Q: The target is a bacterial protein annotated as "Pathogenicity locus": MPFSKEEKEALIELKGVGPTVIKRFEEIGIHSLEELKQYNAEDIAETVASMLNTTCWKNSPQAKSAINAAISLAKK

The starting nanobody is: EVQLLESGGGEVQPGGSLRLSCAASGFTVSNAVNSWYRQAPGKQREWVSTILPSGRTSYAESVKGRFTISRDNAKNTLYLQMSSLRAEDTAVYYCATIVARLIGGRIVPIEYWGQGTLVTVKP

Predicted structure:
């Protein structure tokens, strides 16, 4: 199940957080801000690497910055 | 074929404990993202807990300190140990998994759900 319309609209406003970032969250089972706030960026990047066989997020300061912005939004 | 079979639901008094099980087949639980969700009558399904492939666990604020997610890799089974149960924990509990499948040379994450098991905490 995807993030709600309201949650997606809030996320997309963040720098570096586009449809691809939101899709990656959903692909590893994060579908709400309640879920997202429970993780750090390293947990998310590592899970993407192990499940989706891509290290782009694990090795990207830009990706980690975007993930951290999303987590900070979720904690508000 | 992926299957998730939940068990362990039932009636319990406030303050009681139950352990829910989710027997998995068709994939290896340690390679997937495994979660518990619940749905109370008349409410939307809500996330309860997740265990990542790394073994890292996370919990909704409403259950932290009372529920523990775990897995037994030898039995390919996911668990939710529930304690200090309250009336508001009454719900149908579902296990769900995201499994990465190789389809046509591409890795495709697919979400699977169990049938649910009812937990009733008497008022």
């Amino acid at each position: 199940m995807p993030f709600s319309k309201e949650e997606k609209e809030a996320l997309i406003e963040l720098k570096g957080v586009g449809p691809t970032v939101i899709k990656r969250f959903e692909e590893i089972g994060i579908h709400s801000l309640e879920e997202l706030k429970q993780y750090n960026a390293e947990d998310i990047a590592e899970t993407v690497a192990s499940m989706l066989n891509t290290t782009c997020w694990k090795n990207s300061p830009q990706a980690k910055s975007a993930i951290n912005a999303a987590i900070s939004l979720a904690k508000k | 074929e992926v299957q998730l079979l939940e068990s362990g639901g039932g009636e319990v008094q406030p303050g009681g404990s139950l352990r829910l099980s989710c027997a998995a087949s068709g994939f290896t639980v340690s390679n997937a993202v495994n979660s518990w969700y619940r749905q109370a009558p008349g409410k939307q399904r809500e996330w309860v807990s997740t265990i990542l492939p790394s073994g890292r666990t996370s919990y909704a604020e409403s259950v932290k300190g009372r529920f523990t997610i775990s897995r037994d890799n030898a039995k390919n089974t996911l668990y939710l140990q529930m304690s200090s149960l309250r009336a508001e924990d009454t719900a149908v509990y579902y296990c769900a998994t995201i499994v990465a499948r190789l389809i046509g040379g591409r890795i495709v994450p697919i979400e699977y759900w169990g049938q649910g098991t009812l937990v009733t905490v008497k008022p």

Where do they meet?

A: On a largely helical target surface, where hydrophobic I28, M51 and L52 lie alongside Y39 and acidic E27, E34, E35 and D43. The nanobody uses its three CDR loops and framework residues such as Y37 and W47. Numbering is sequential along each chain. Every structure and outcome here is predicted by a model, with no measurement of binding.

Q: The first candidate is V33I+R56K+I98W. Binder V33 touches target I28 and M51, R56 forms a salt bridge with target D43, and I98 meets target G29 and M51. What happens?

A: It is far less likely to bind, by the model, and has no reliable pose. Tryptophan may be too bulky, though the three mutations cannot be separated.

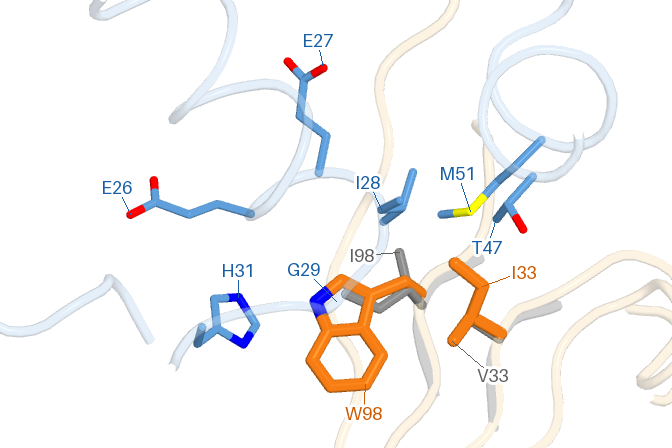
I98W and V33I near target I28, G29 and M51, with old side chains gray, new ones orange and target residues blue. Dashes in these pictures mark polar contacts in a single prediction; the text follows the consensus of the predictions, so the two can differ.

Q: What about R56S+S58F+P109Y? In CDR2, R56 pairs with target D43 and S58 hydrogen-bonds to target Y39, while P109 in CDR3 rests on target E27 and L52.

A: This is computed to be unfavorable. S56 hydrogen-bonds to D43, F58 lies against Y39 and D43, and Y109 adds target M51. The extra packing may not repay the lost salt bridge and contacts lost elsewhere.

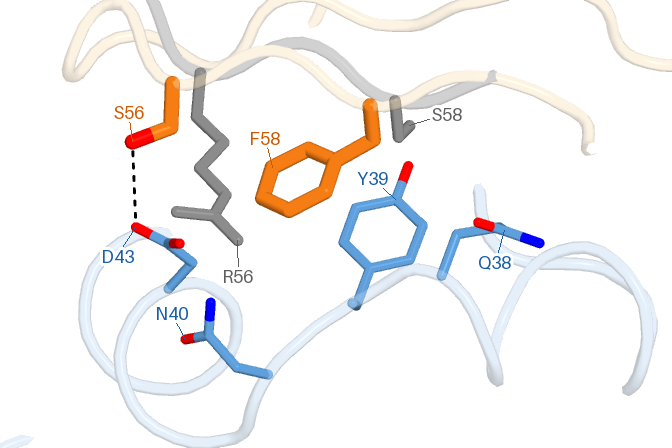
S58F and R56S beside target Q38, Y39 and D43.

Q: And P53V+I107Y+E111L? These binder residues contact, respectively, target M51, target L52 and N53, and the backbone of target M1.

A: The model makes binding much less likely. No dependable pose emerges, so contacts cannot explain why.

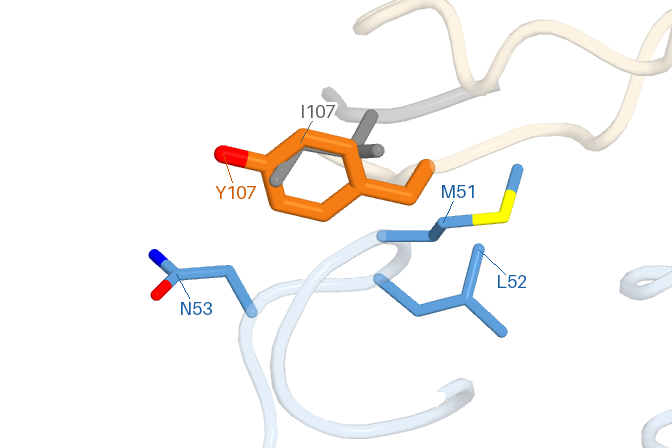
I107Y overlaid on the incumbent's pose, near target M51, L52 and N53.

Q: I98V+I107Q+P109F changes the CDR3 residues covering target E27, G29 and M51 through N53. How does it fare?

A: It is computed to be unfavorable. F109 spreads onto target R24, I28 and M51, but V98 trades its contacts for I28, and Q107 loses target N53. Broader coverage at 109 is apparently not enough.

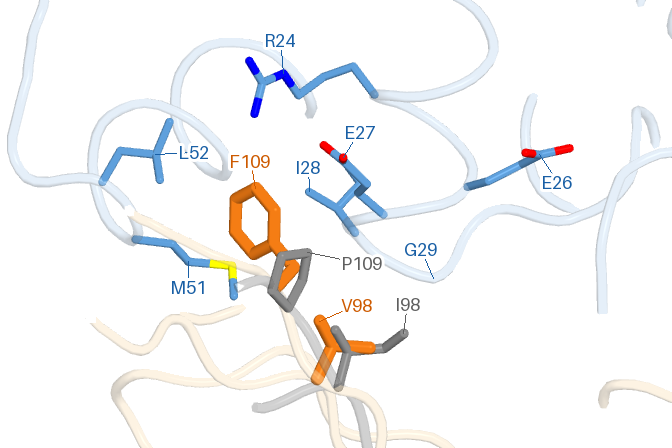
P109F and I98V among target R24, E27, I28 and M51.

Q: Suppose those same residues change by I98N+I107S+P109K?

A: Binding is about as likely as before, by the model, and the start remains the incumbent. N98 touches target I28 and G29, K109 keeps proline's partners, and S107 has no steady contact. Lysine near acidic target E27 may offset the lost packing.

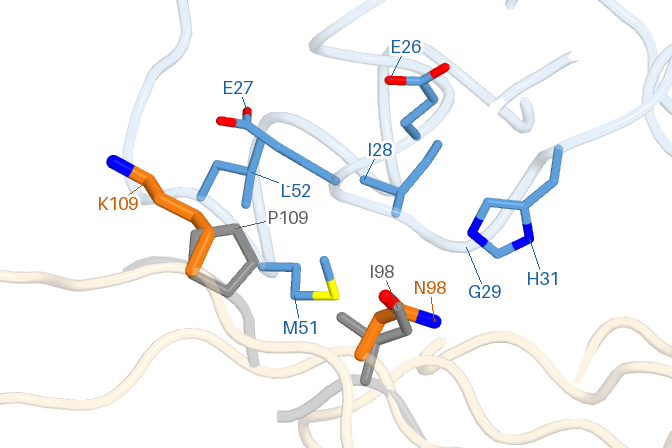
I98N and P109K near target E27, I28, G29 and L52.

Q: In T50I+S58R+E111M, binder T50 starts out grazing target Y39, while S58 and E111 hydrogen-bond to target Y39 and M1. The result?

A: It is computed to be strongly unfavorable, with no trustworthy placement. Larger side chains might crowd Y39.

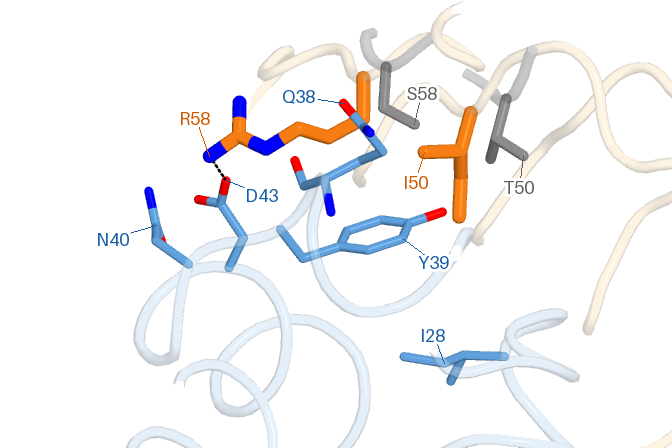
S58R and T50I around target Q38 and Y39.

Q: What of L52H+I98Y+I107M? Binder L52 leans on target Y39, I98 on target G29 and M51, and I107 on the target's own L52 and N53.

A: It is far less likely to bind, by the model, and its pose is uncertain. Polarity at binder position 52 or a large ring at 98 could be responsible.

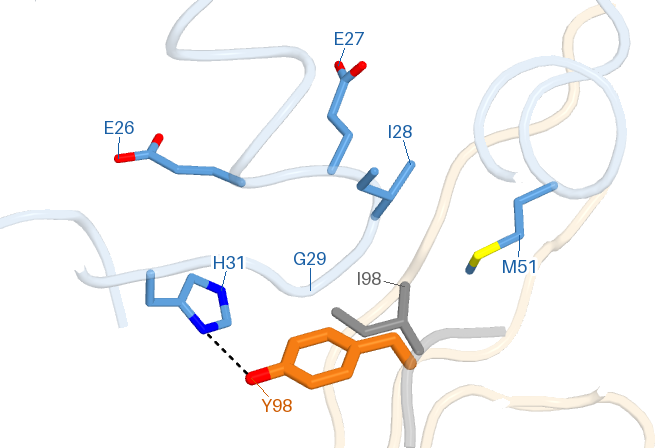
I98Y near target I28, G29 and M51.

Q: R56Q+P109L+E111R alters the salt bridge to target D43, the packing against target E27 and L52, and the hydrogen bond to target M1. What follows?

A: This is computed to be favorable and becomes the incumbent. Q56 lies against target Y39 and D43, L109 adds target M51 to proline's contacts, and R111 only brushes target G29 and H31. Leucine plausibly fills the hydrophobic patch better, and arginine may suit the acidic surface, but neither effect is isolated.

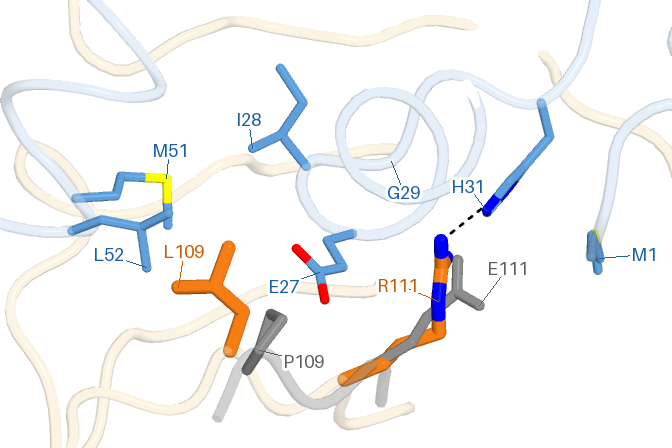
P109L and E111R near target E27, H31, M51 and L52.

Q: From there, S58M+V99F+R111Q? S58 contacts target Q38 and Y39, V99 skims target M51, and R111 has those light contacts.

A: Binding becomes much less likely, by the model, with no settled pose. Position 58 may lack room for methionine.

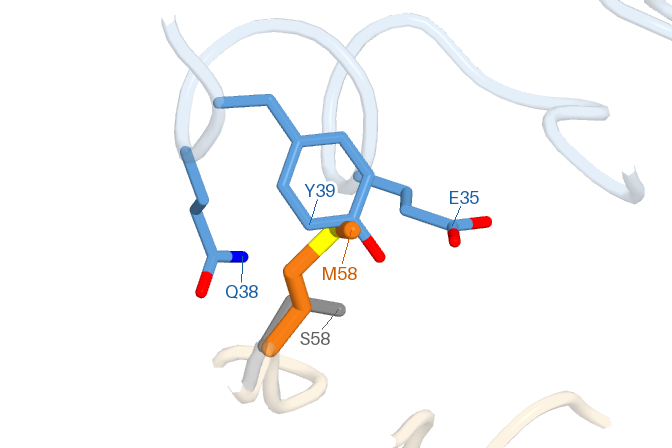
S58M overlaid on the incumbent's pose, beside target E35, Q38 and Y39.

Q: And I98V+I107Q+R111E? I98 now rests on target I28 and I107 on target L52, with R111 near target H31.

A: The combination is computed to be unfavorable. Q107 keeps its partner, but V98 and E111 make only glancing contacts. The shorter valine or the restored negative charge could account for it.

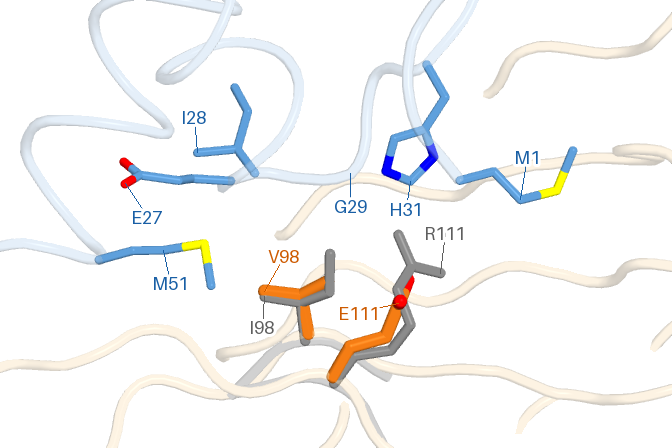
I98V and R111E near target M1, I28 and H31.

Q: How about N31Q+P53S+Y59L? Binder N31 grazes target M51, P53 sits against target T47, and the Y59 backbone hydrogen-bonds to target Q38.

A: It is computed to be very unfavorable and cannot be placed reliably. Losing proline might loosen CDR2.

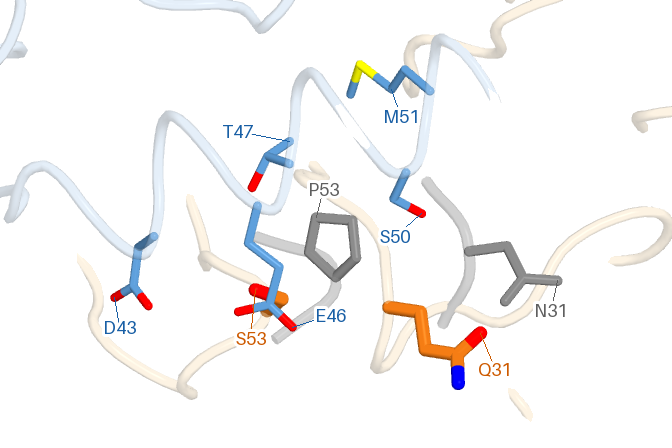
P53S and N31Q near target T47 and M51.

Q: N31Y+L52Y+A100V replaces the leucine on target Y39 and two residues at the fringe of target M51. What is predicted?

A: It is far less likely to bind, by the model. The pose is unresolved, but tyrosine may not fit where leucine does.

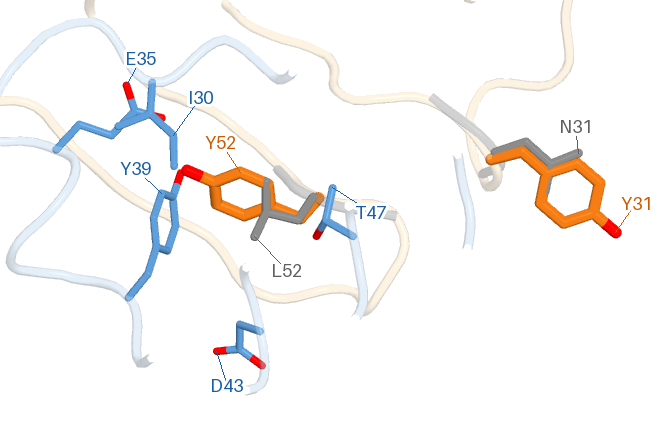
L52Y and N31Y overlaid on the incumbent's pose, near target Y39, D43 and T47.

Q: What about L52Y+I107T+R111E, where the old residues meet target Y39, target L52 and, faintly, target G29 and H31?

A: This too is computed to be strongly unfavorable, without a credible pose. Suspicion of L52Y grows, although R111E also appears in an earlier setback.

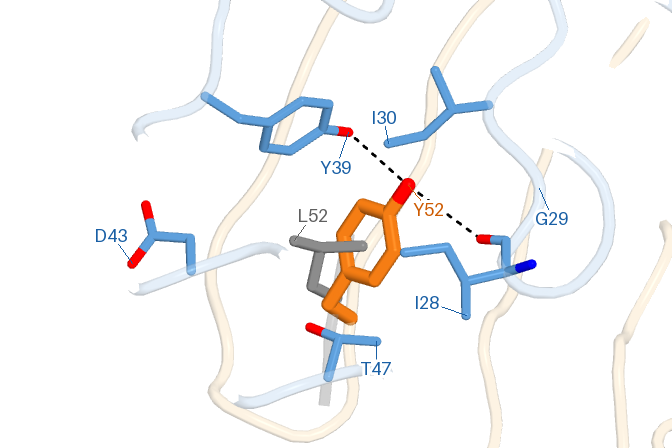
L52Y among target I28, Y39 and T47.

Q: Next is S58A+I107Q+I110V. S58 hydrogen-bonds to target Y39, I107 touches target L52, and I110 has no stable contact. How does it compare?

A: It is more likely to bind, by the model, and takes over as incumbent. A58 still nestles against target Q38 and Y39, while Q107 reaches target L52 and N53. Binder Y37 and W47 also gain contact with target H31. Smallness at 58 may matter more than the hydrogen bond.

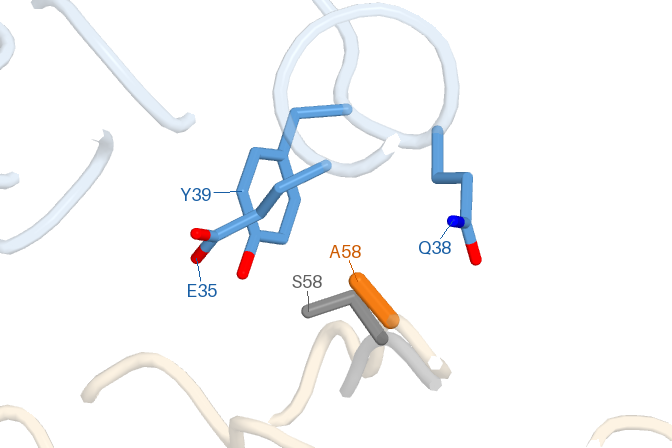
S58A beside target E35, Q38 and Y39.

Q: And V33I+L52Y+P53M, at binder residues resting on target M51, Y39 and T47, respectively?

A: The model rates binding much less likely and finds no firm pose. All three side chains grow, which may overfill a close fit.

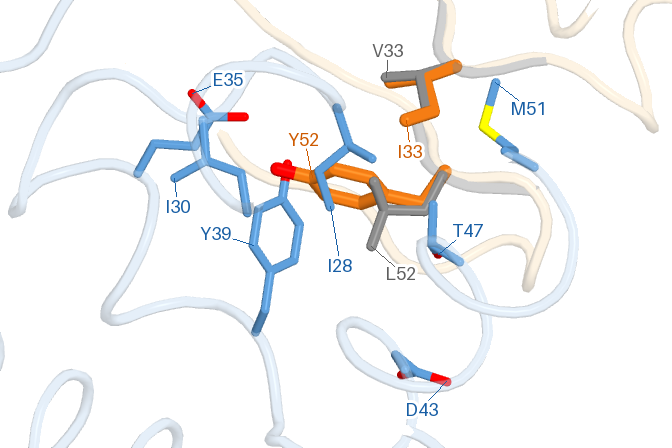
L52Y and V33I overlaid on the incumbent's pose, near target Y39 and M51.

Q: What does N31I+S54N+Y59H do? Binder N31 skims target M51, S54 hydrogen-bonds to target D43, and the Y59 backbone bonds to target Q38.

A: It is computed to be favorable, and all three mutations carry forward. The new residues make the same contacts as the old, leaving the gain unexplained.

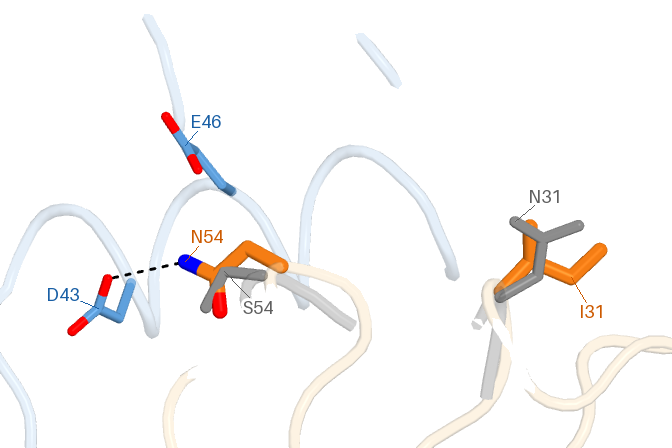
S54N and N31I with target D43 and E46.

Q: Then N54D+A58T+I98T? N54 bonds to target D43, A58 meets target Q38 and Y39, and I98 touches target I28.

A: It is far less likely to bind, by the model, with no clear placement. Aspartate at 54 could repel D43, though either threonine may contribute.

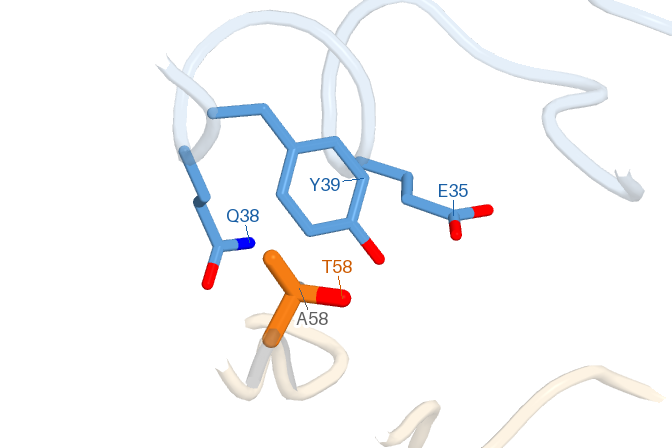
A58T overlaid on the incumbent's pose, beside target Q38 and Y39.

Q: And A58T+H59Q+A100M? Besides that alanine on target Q38 and Y39, it changes H59, backbone-bonded to Q38, and A100, which grazes target M51.

A: It is computed to be highly unfavorable. T58 adds a hydrogen bond to Y39, but Q59 loses the backbone bond, binder Y37 loses one to target H31, and M100 stays peripheral. Branched threonine may nudge its neighbors out of position.

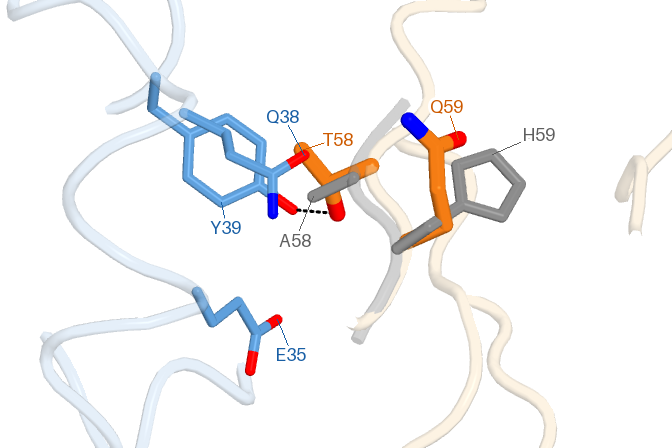
A58T and H59Q beside target E35, Q38 and Y39.

Q: Which design stands best overall?

A: The incumbent carrying N31I+S54N+R56Q+S58A+Y59H+I107Q+P109L+I110V+E111R. By the model, it is far more likely to bind than the start, and its interface is confidently predicted. Its sequence is: EVQLLESGGGEVQPGGSLRLSCAASGFTVSIAVNSWYRQAPGKQREWVSTILPNGQTAHAESVKGRFTISRDNAKNTLYLQMSSLRAEDTAVYYCATIVARLIGGRQVLVRYWGQGTLVTVKP

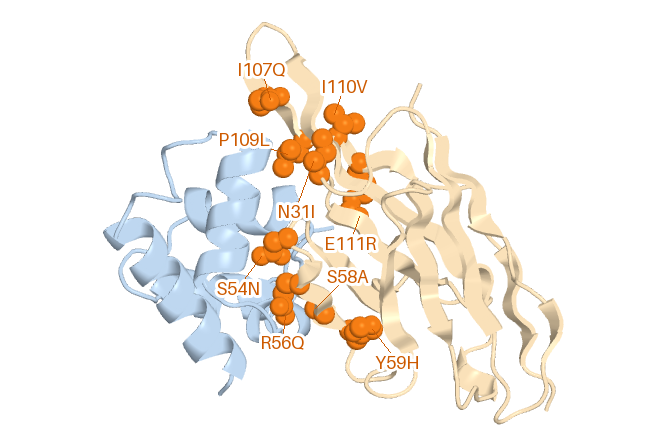
The final complex, with the target pale blue, the binder pale orange and side chains that differ from the start as orange spheres.

Q: What does this target want from a binder?

A: The predictions favor a compact CDR2 around target Q38, Y39, D43 and T47: leucine at 52, proline at 53, neutral polar residues at 54 and 56, a small residue at 58, and a backbone hydrogen bond from 59. Aliphatic binder residues V33, I98 and L109 cover the patch formed by target I28, M51 and L52, with glutamine accepted at 107. Framework Y37, W47 and E61 hold the region around target H31, E34 and E35.

The predictions disfavor candidates with aromatic rings at binder positions 52 or 98, anything larger than serine at 58, or an acid introduced at 54 or 111. Because the mutations always come in groups, each of these preferences is an inference.